Substitutions in a minibinder against a Chitinophaga methyltransferase family protein

The target was a methyltransferase family protein from Chitinophaga: MTNPFDMDEQQAKDLAAQLGKPQGEDGLKVADHMHVNNGEMSKHAIDVLNISEQDVILEIGPGNGGHAPYAIAKAAGTTYYGIDISATMVAAAKEKNTELIAANRAHFQLGDGITLPYQASFFNKVFTVNTLYFWQDYAQQLAEINRVMQPGGILCIAIRSKSFMEKLPFTKFGFRMFEANDVITLLLENGFTPMHVVKATEEGTTNSGEKFEKDRLLILATPVKGK

The starting design was an 88-residue minibinder: MKLLERTVYIRLNKEEAEEYLEALKNNKMPSEELEKIIKEKAKEEAKKKYGEDVEIVIPMNLELMEVKDEDKGKYALFKVKVFIIKKD

Predicted starting complex, target first:
Amino acid sequence: MTNPFDMDEQQAKDLAAQLGKPQGEDGLKVADHMHVNNGEMSKHAIDVLNISEQDVILEIGPGNGGHAPYAIAKAAGTTYYGIDISATMVAAAKEKNTELIAANRAHFQLGDGITLPYQASFFNKVFTVNTLYFWQDYAQQLAEINRVMQPGGILCIAIRSKSFMEKLPFTKFGFRMFEANDVITLLLENGFTPMHVVKATEEGTTNSGEKFEKDRLLILATPVKGK
Amino acid sequence: MKLLERTVYIRLNKEEAEEYLEALKNNKMPSEELEKIIKEKAKEEAKKKYGEDVEIVIPMNLELMEVKDEDKGKYALFKVKVFIIKKD
């Protein structure tokens, strides 16, 4: 992404559409850019999950699947699942992770953005980076995440704050934005107990060398089962 | 369910504060033992301020406010966000 603060309205609409559901060649370019731009945030989300040996991991919205190797490498015997609403992204993720798929360590599939095609109590760890803005039914999606998570599992939702996101021209189109407290409330209302809020900042650089600050919020929660 | 966001202040000794801050620096969660200490201290402060019968959720959202070096040792003062649960 060259300069996220300087684009015309049509560029902003086009980018927003691709961030929500990448498609075609433009979607591949956006996904490659987001893999780089969100690298520290994605690694941070993976780090705070405390992935252990034999963990089964779900990433919701992995994009091009560029961080699957990092998650898998955290411990021995791990298995990674990625689910994305974009067929373009699923195809890209499979292409990028051929060896891990052949080794039965990574799996990618197309989802509908609402339900999860997995059995109950399957995942030890679930994470999602920069997807919360686009969820169509928060209650149903959280109920599905609760269902597929093991008791004692950890969910990490990673976002940029509303305060940061509001500054970007493309977030006017199809984004719901959150502060940490909004996410905490959402989780408490929908079958999760929040465990941690982690805040950090990082430096971004445009193609022309201009520096800017971006933040990240990571909210960790555990599912409330049987109630 | 309605949630009331409130703030309390807790003290961590040198070892506790260093563990918490180092965990954050390394993108890790603190130990289970430290988490219990922080939650119990924050719960105690919230009950003193808002009543013994409140139901409280503590999502470990801490901000370092200051470090003091007093005669009996160093401590760090942390601001902690807590949520008080209200019915309907």
């Amino acid at each position: 992404m060259t300069n996220p603060f300087d684009m015309d309205e049509q560029q902003a609409k086009d980018l927003a559409a691709q961030l929500g559901k990448p498609q075609g060649e433009d979607g591949l370019k956006v996904a490659d850019h987001m893999h780089v731009n969100n690298g520290e945030m994605s690694k941070h989300a993976i780090d705070v999950l405390n992935i252990s040996e034999q963990d089964v991991i779900l990433e919701i919205g992995p994009g091009n699947g560029g961080h699957a190797p990092y998650a898998i490498a955290k411990a021995a015997g791990t298995t990674y699942y990625g689910i994305d609403i974009s067929a373009t992204m699923v195809a890209a993720a499979k292409e990028k992770n051929t060896e891990l798929i052949a080794a039965n360590r990574a799996h990618f599939q197309l989802g509908d953005g609402i339900t999860l095609p997995y059995q109950a109590s399957f995942f030890n760890k679930v994470f999602t980076v920069n997807t919360l803005y686009f969820w169509q039914d928060y209650a149903q999606q959280l109920a599905e995440i609760n269902r597929v998570m093991q008791p004692g599992g950890i969910l990490c939702i990673a976002i940029r704050s509303k305060s940061f996101m509001e500054k970007l021209p493309f977030t006017k189109f199809g984004f719901r934005m959150f502060e940490a407290n909004d996410v905490i409330t959402l989780l408490l209302e929908n079958g999760f107990t929040p465990m941690h809020v982690v805040k950090a900042t990082e430096e971004g650089t445009t193609n022309s060398g201009e520096k800017f600050e971006k933040d990240r919020l990571l909210i960790l929660a555990t599912p409330v089962k049987g109630k | 369910m309605k949630l009331l966001e409130r703030t309390v202040y807790i003290r961590l000794n040198k070892e506790e504060a260093e563990e918490y801050l180092e965990a954050l620096k390394n993108n890790k969660m603190p130990s289970e033992e430290l988490e219990k200490i922080i939650k119990e201290k924050a719960k105690e402060e919230a009950k003193k301020k808002y009543g013994e019968d409140v139901e409280i959720v503590i999502p470990m959202n801490l901000e370092l406010m200051e470090v003091k070096d007093e005669d009996k040792g160093k401590y760090a003062l942390f601001k902690v966000k807590v949520f008080i649960i209200k019915k309907d």

All structures and binding effects described here were predicted by computation, and none was measured in a laboratory.

The first step, N27Y/P59N, left the predicted stability of the complex about the same. The binder's loop residue N27 had hydrogen-bonded to target H44 and rested against both H44 and D47; tyrosine kept only the packing on H44. In the binder's second strand, P59 had lain against target P194 and V197 and paired its backbone with H196 and V197, whereas asparagine merely grazed the target. The binder shifted and found other contacts, including its M29 on target V48, which may have offset the losses. The starting design remained the template, the best design so far and the basis for the next step.

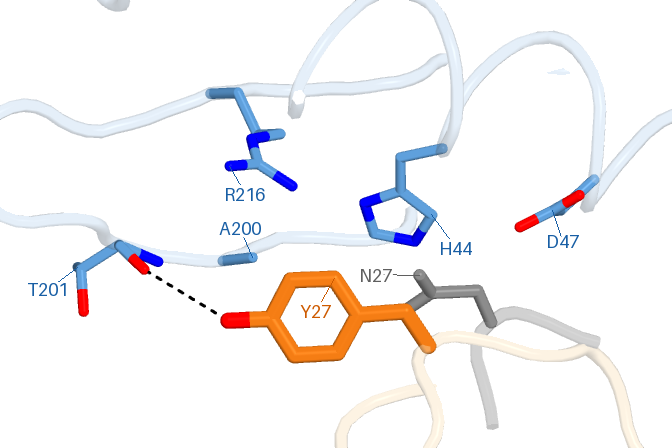
N27Y near target H44, D47 and R216, with the old side chain in gray, the new one in orange and target residues in blue. Each close-up shows one of several predicted models, with close polar atoms joined by dashes; the text follows the consensus of the predictions, so the two can differ.

The next pair, M29F/P30I, weakened predicted binding. Both binder loop residues had leaned on target H196, and M29 had also reached target L220. The variant could not be placed on the target with confidence, so there were no new contacts to interpret. A rigid ring may have fitted less well than flexible methionine, or losing proline may have loosened the loop. The pair was dropped.

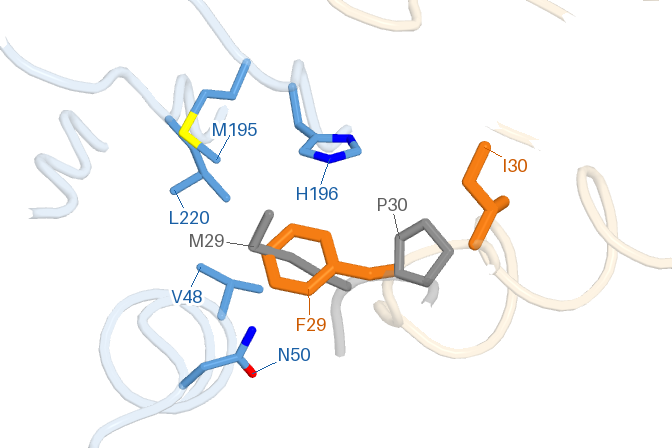
M29F/P30I with target V48, N50, H196 and L220.

The modelled affinity of the E35A/M60K variant came out far behind the template's. E35, in the binder's second helix, had only brushed target M195 and H196, while its loop residue M60 had packed against them. No reliable binding mode emerged. Putting a charge into that packing site was a plausible cost, but it could not be separated from the effect of the alanine, and neither was kept.

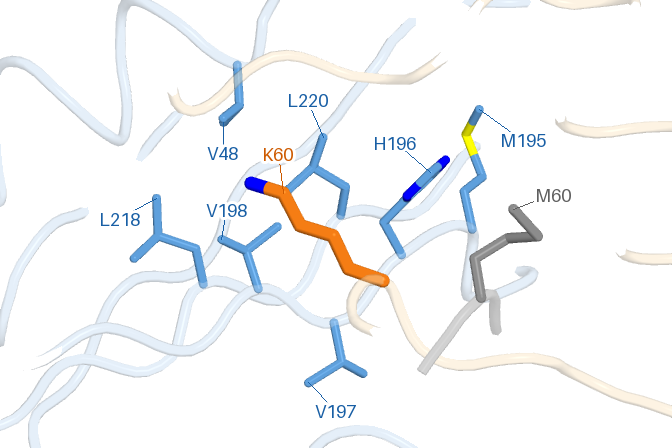
M60K, with the variant laid onto the earlier design's pose, beside target M195, H196 and V197.

Predicted affinity improved after L3I. Near the binder's N terminus, leucine had touched T185 and L188 on a target helix, and isoleucine kept only L188. Elsewhere, binder F83 gained contact with target L188 as binder M1 lost it, and binder N27 left target D47 and switched to a backbone hydrogen bond with target H44. Moving the side-chain branch closer to the backbone may have helped the surrounding residues settle, since position 3 itself gained no contact. L3I entered the template.

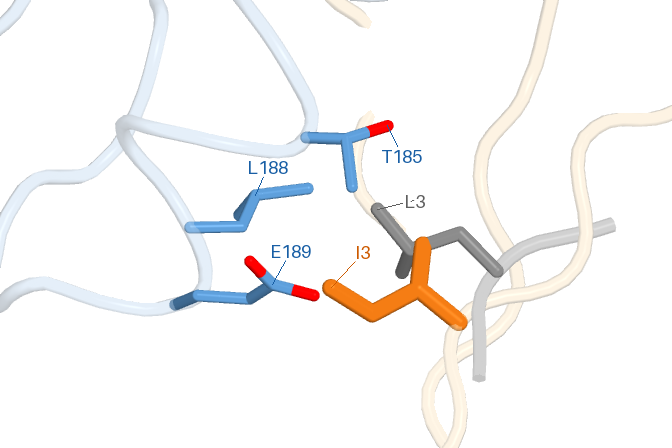
L3I beside target T185, L188 and E189.

The binder was next changed by K39E/I56K, and a large enhancement of predicted binding followed. K39, in its second helix, had skimmed target M195, and glutamate made no lasting contact. I56, in its second strand, had lacked a steady partner, and lysine just reached target T193 and P194. These local changes hardly explained the gain, but the whole binder also moved: its I3 went from target L188 to I184 and T185, and its M1 returned to L188. The benefit probably lay in this new seating, though neither substitution could be credited alone. Both were carried forward.

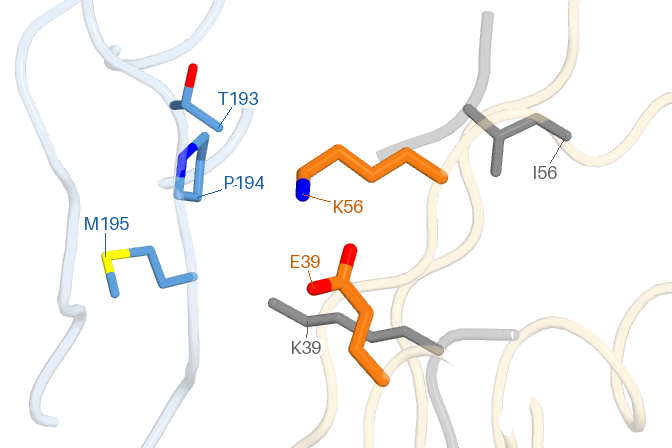
K39E/I56K with target T193, P194 and M195.

M60R/N61H was predicted to destabilize the complex. In the new seating, binder M60 lay against target V197 and K199. Binder N61 paired its backbone with V197, packed against V198 and hydrogen-bonded to the backbone of K199, all on the same target strand. Arginine kept the V197 contact but brought a positive charge close to that of K199, while histidine lost the hydrogen bonds and made only glancing contact. Either repulsion or a looser hold on the strand could have accounted for the loss, and the template stood.

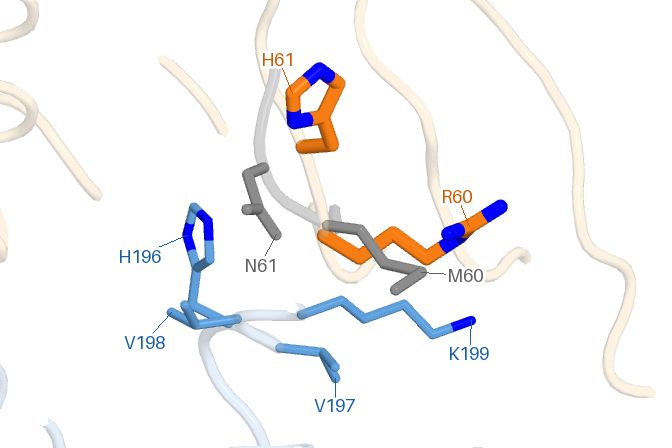
M60R/N61H along target H196, V197, V198 and K199.

M1E/I58Y greatly weakened modelled binding. Binder M1 had covered target L188, and glutamate, a poor partner for leucine, made no stable contact. I58, in the binder's second strand, had sat among target I184, P194 and H196; tyrosine kept I184 and P194 but exchanged H196 for L188. Binder I85 lost its own contact with that leucine, and binder E5 lost a hydrogen bond to target N181. The larger ring may have crowded this hydrophobic patch just as the terminal methionine was taken from it. The pair was discarded.

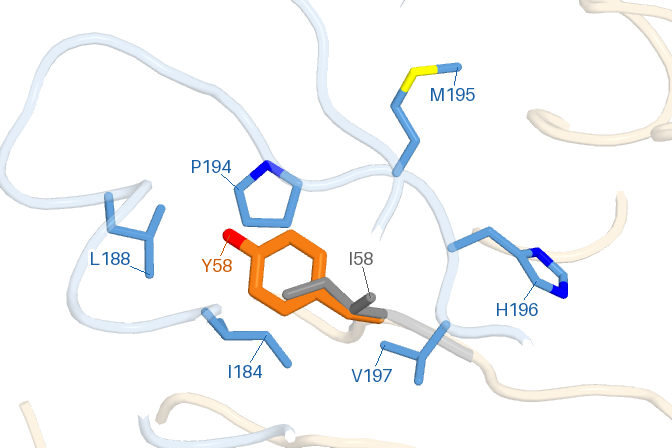
I58Y among target I184, L188, P194 and H196.

The I85V variant came out about even with the template in predicted affinity. I85, in the binder's fourth strand, had packed against target L188, which the shorter valine scarcely reached. That contact apparently contributed little by itself. The template kept isoleucine.

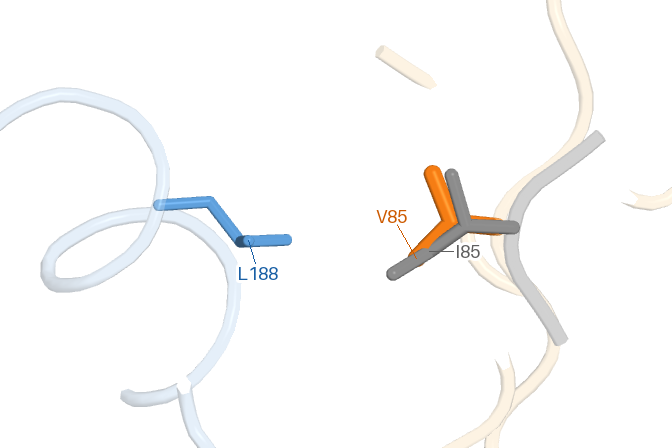
I85V next to target L188.

Computed affinity fell sharply after N61I. The binder's asparagine had hydrogen-bonded to the backbone of target V197 and K199 and lain against V198, whereas isoleucine only brushed V197. Binder M60 gained a backbone hydrogen bond to target H196, and binder E5 lost its bond to target N181. As a lone substitution, this tied the cost to position 61. Together with the earlier histidine, it suggested that a small amide suited the exposed polar backbone of the target strand better than a branched hydrocarbon or a ring did. N61 stayed.

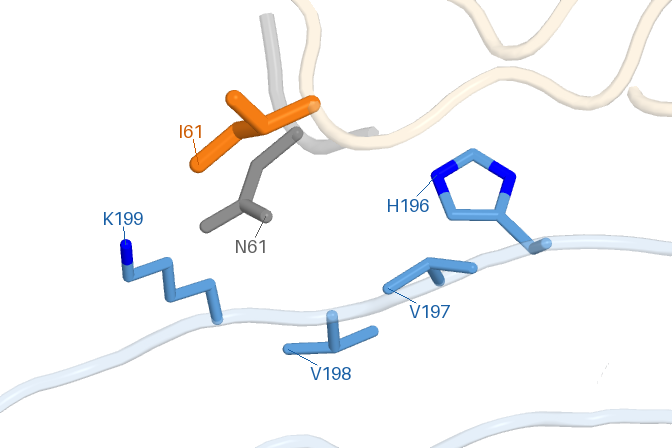
N61I beside target H196, V197, V198 and K199.

Changing the binder by P59Y/I85M brought a large impairment of predicted binding. The contacts at the substituted sites did not explain it: Y59 still packed against target H196 and paired its backbone with V197, and M85 still met target L188. Further away, binder M29 lost its backbone hydrogen bond to target N50. Proline may have held the second strand in a useful shape in this seating, although it had been replaced without net cost in the first step, and a contribution from M85 could not be excluded. Neither substitution was retained.

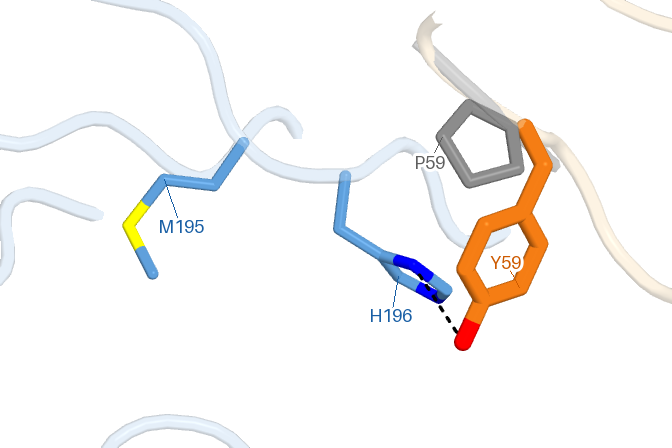
P59Y with target M195 and H196.

M29Y/E35D destabilized the modelled complex. Binder M29 had nestled among target V48, H196 and L220, with a backbone hydrogen bond to N50. Tyrosine kept that packing and added target M195, but lacked the hydrogen bond. Binder E35 had hydrogen-bonded to target H196, which aspartate, shorter by a methylene, hardly touched. The extra packing seemed not to make up for the lost polar contacts, and the template was unchanged.

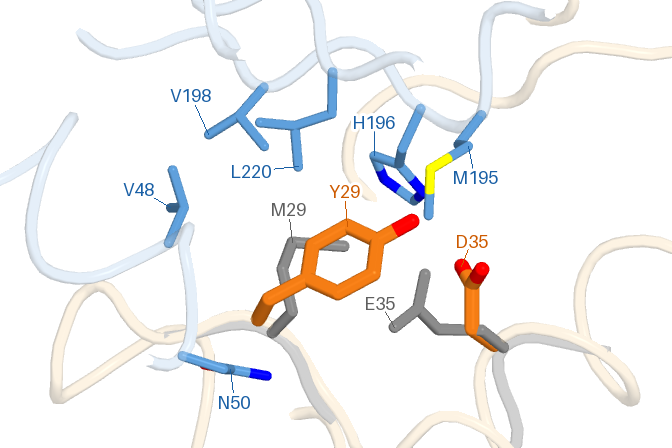
M29Y/E35D with target V48, N50, M195, H196 and L220.

The predicted consequence of N26Y/M29I was much weaker binding. N26, in the binder's first helix, had only skirted target D47, so M29, set against target V48, H196 and L220, had more to lose. The variant had no dependable placement. Isoleucine may have lacked the reach and flexibility of methionine, a reading consistent with the phenylalanine and tyrosine variants, though each had carried another substitution too. This pair was also set aside.

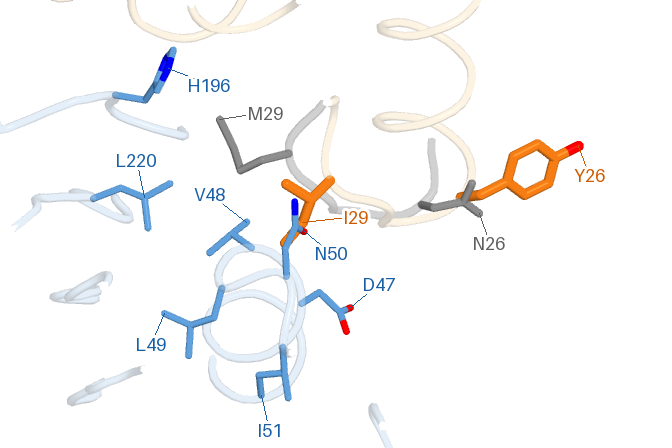
N26Y/M29I, with the variant laid onto the earlier design's pose, near target D47, V48, N50, H196 and L220.

Set against the template, the L24D/E35Q variant came out ahead in predicted affinity. Position 24, in the binder's first helix, had no persistent target contact as either leucine or aspartate. At binder position 35, glutamine gave up the hydrogen bond to target H196 and only grazed M195. The bond from binder E5 to target N181 disappeared as well. The contacts did not explain the gain, but they suggested that neither hydrogen bond was essential, and hence that the cost of M29Y/E35D had involved more than losing the bond to target H196. Both substitutions joined the template.

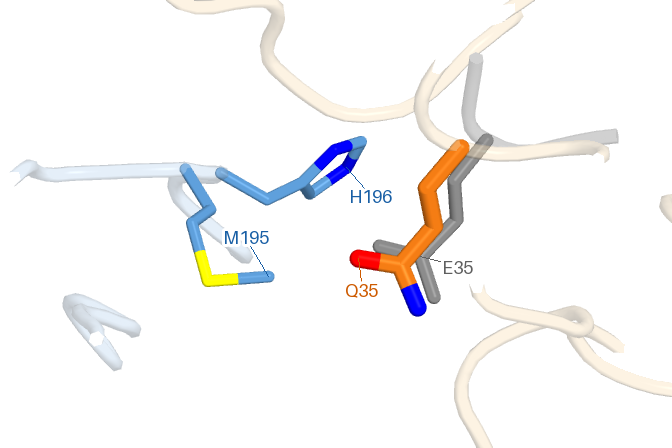
E35Q beside target M195 and H196.

Expected affinity was essentially unchanged after N27H/Q35L. Binder N27 had rested on target H44; histidine kept this and added packing on D47 and a backbone pairing with V48. Leucine at binder position 35 lay against target H196, where glutamine had made little contact. Hydrogen bonds returned between binder E5 and target N181 and between binder N61 and target V197, while binder K56 lost its bond to the backbone of target P194. The richer set of contacts brought no predicted advantage, so the template was kept.

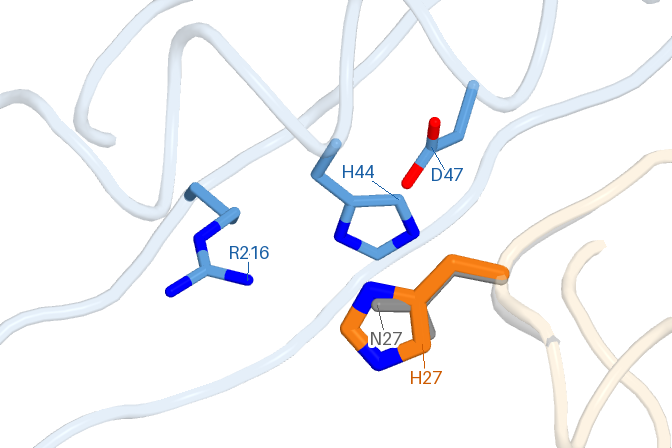
N27H near target H44, D47 and R216.

The binder was then changed by I58L, which impaired predicted binding. Leucine retained the packing on target I184 and P194 but touched M195 in place of H196. Because the two side chains are isomers of similar hydrophobicity, the loss pointed to shape, or perhaps to the greater preference of beta-branched isoleucine for a strand. Tyrosine at this position had also lost target H196. I58 remained.

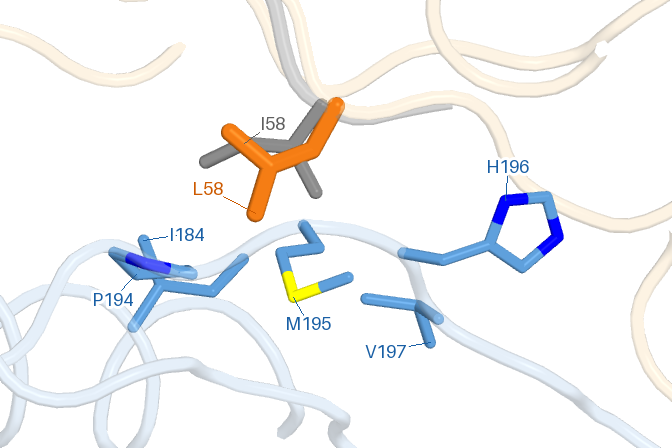
I58L among target I184, P194, M195 and H196.

I3F/L62H made the computed complex less stable. Binder I3 had packed against target N181, I184 and T185, and phenylalanine lost N181. Binder loop position 62 had no regular target contact before or after. Packing was also lost between binder P59 and target H196, binder N61 and target V198, and binder I85 and target L188. A salt bridge from binder E5 to target K199 and a backbone pairing of binder N27 with target V48 apparently did not compensate. Either substitution could have disturbed the fit, and neither was carried on.

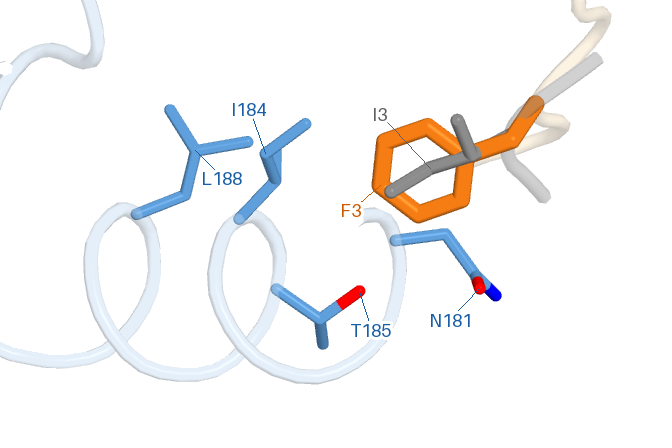
I3F against target N181, I184, T185 and L188.

P30F/I58K severely weakened predicted binding. The binder's P30 had only lightly touched target N50, whereas its I58 had been lodged among target I184, P194 and H196. No trustworthy arrangement of the complex was found. Since even leucine had been unfavorable at position 58, a charged lysine in that largely hydrophobic site was the likelier cause, although removing the loop proline may have added to it. The template stayed as it was.

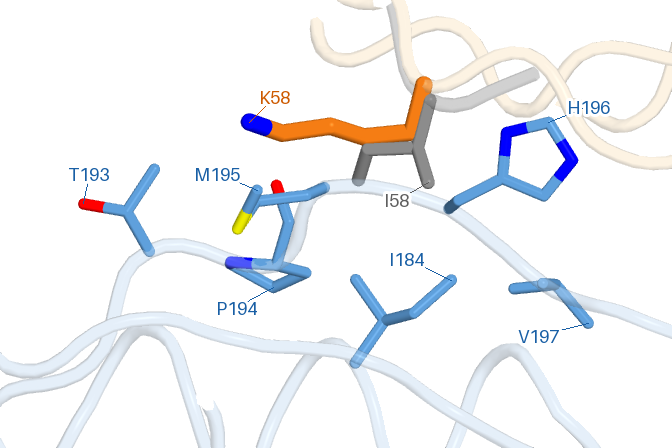
I58K, with the variant laid onto the earlier design's pose, among target I184, P194 and H196.

I85L left the modelled stability of the complex about where it had been. Leucine lay against target L188 just as isoleucine had. Along with the valine result, this suggested that binder position 85 accepted branched aliphatic side chains without much regard to their exact shape. The substitution was not adopted.

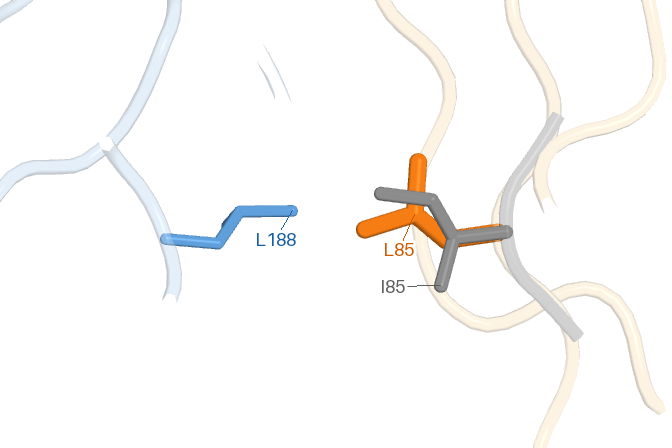
I85L next to target L188.

The best design overall was the template reached with L24D/E35Q. It carried L3I/L24D/E35Q/K39E/I56K, had a confidently modelled interface, and was predicted to bind far better than the starting design.

Its sequence was: MKILERTVYIRLNKEEAEEYLEADKNNKMPSEELQKIIEEKAKEEAKKKYGEDVEKVIPMNLELMEVKDEDKGKYALFKVKVFIIKKD

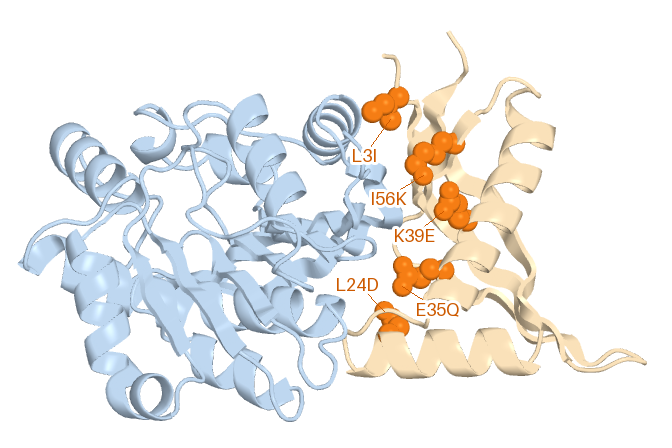
The whole final complex, with the target in pale blue, the binder in pale orange and the side chains that differ from the start as orange spheres.

What the predictions favored above all was a close fit of binder positions 56 to 61 along the target strand from P194 to K199. Binder K56 hydrogen-bonded to the backbone of target P194, and binder I58 filled the site between target I184, P194 and H196. Binder P59 lay on target H196 and paired with the V197 backbone, binder M60 covered target V197 and K199, and binder N61 bonded to the backbone of target K199. The clearest preferences, each from a lone substitution, were for beta-branched isoleucine at 58 and small, polar asparagine at 61. Support for lysine at 56, proline at 59 and an uncharged side chain at 60 came only from paired changes.

On one side of that strand, the predictions favored hydrophobic cover for the target helix from A180 to L188, supplied by binder M1, I3, F83 and I85, with isoleucine preferred to leucine at 3 and some freedom at 85. On the other, they favored a flexible methionine at binder position 29 against target V48, H196 and L220, with binder N27 and K28 resting on target H44 and D47. Binder D24, Q35 and E39 arrived in favorable pairs but had no clear role in contact. The changes to avoid, by these predictions, were reshaping position 58 or putting a hydrophobic residue at 61 and, less certainly, placing a positive charge at 58 or 60 or replacing the binder's M29 or P30.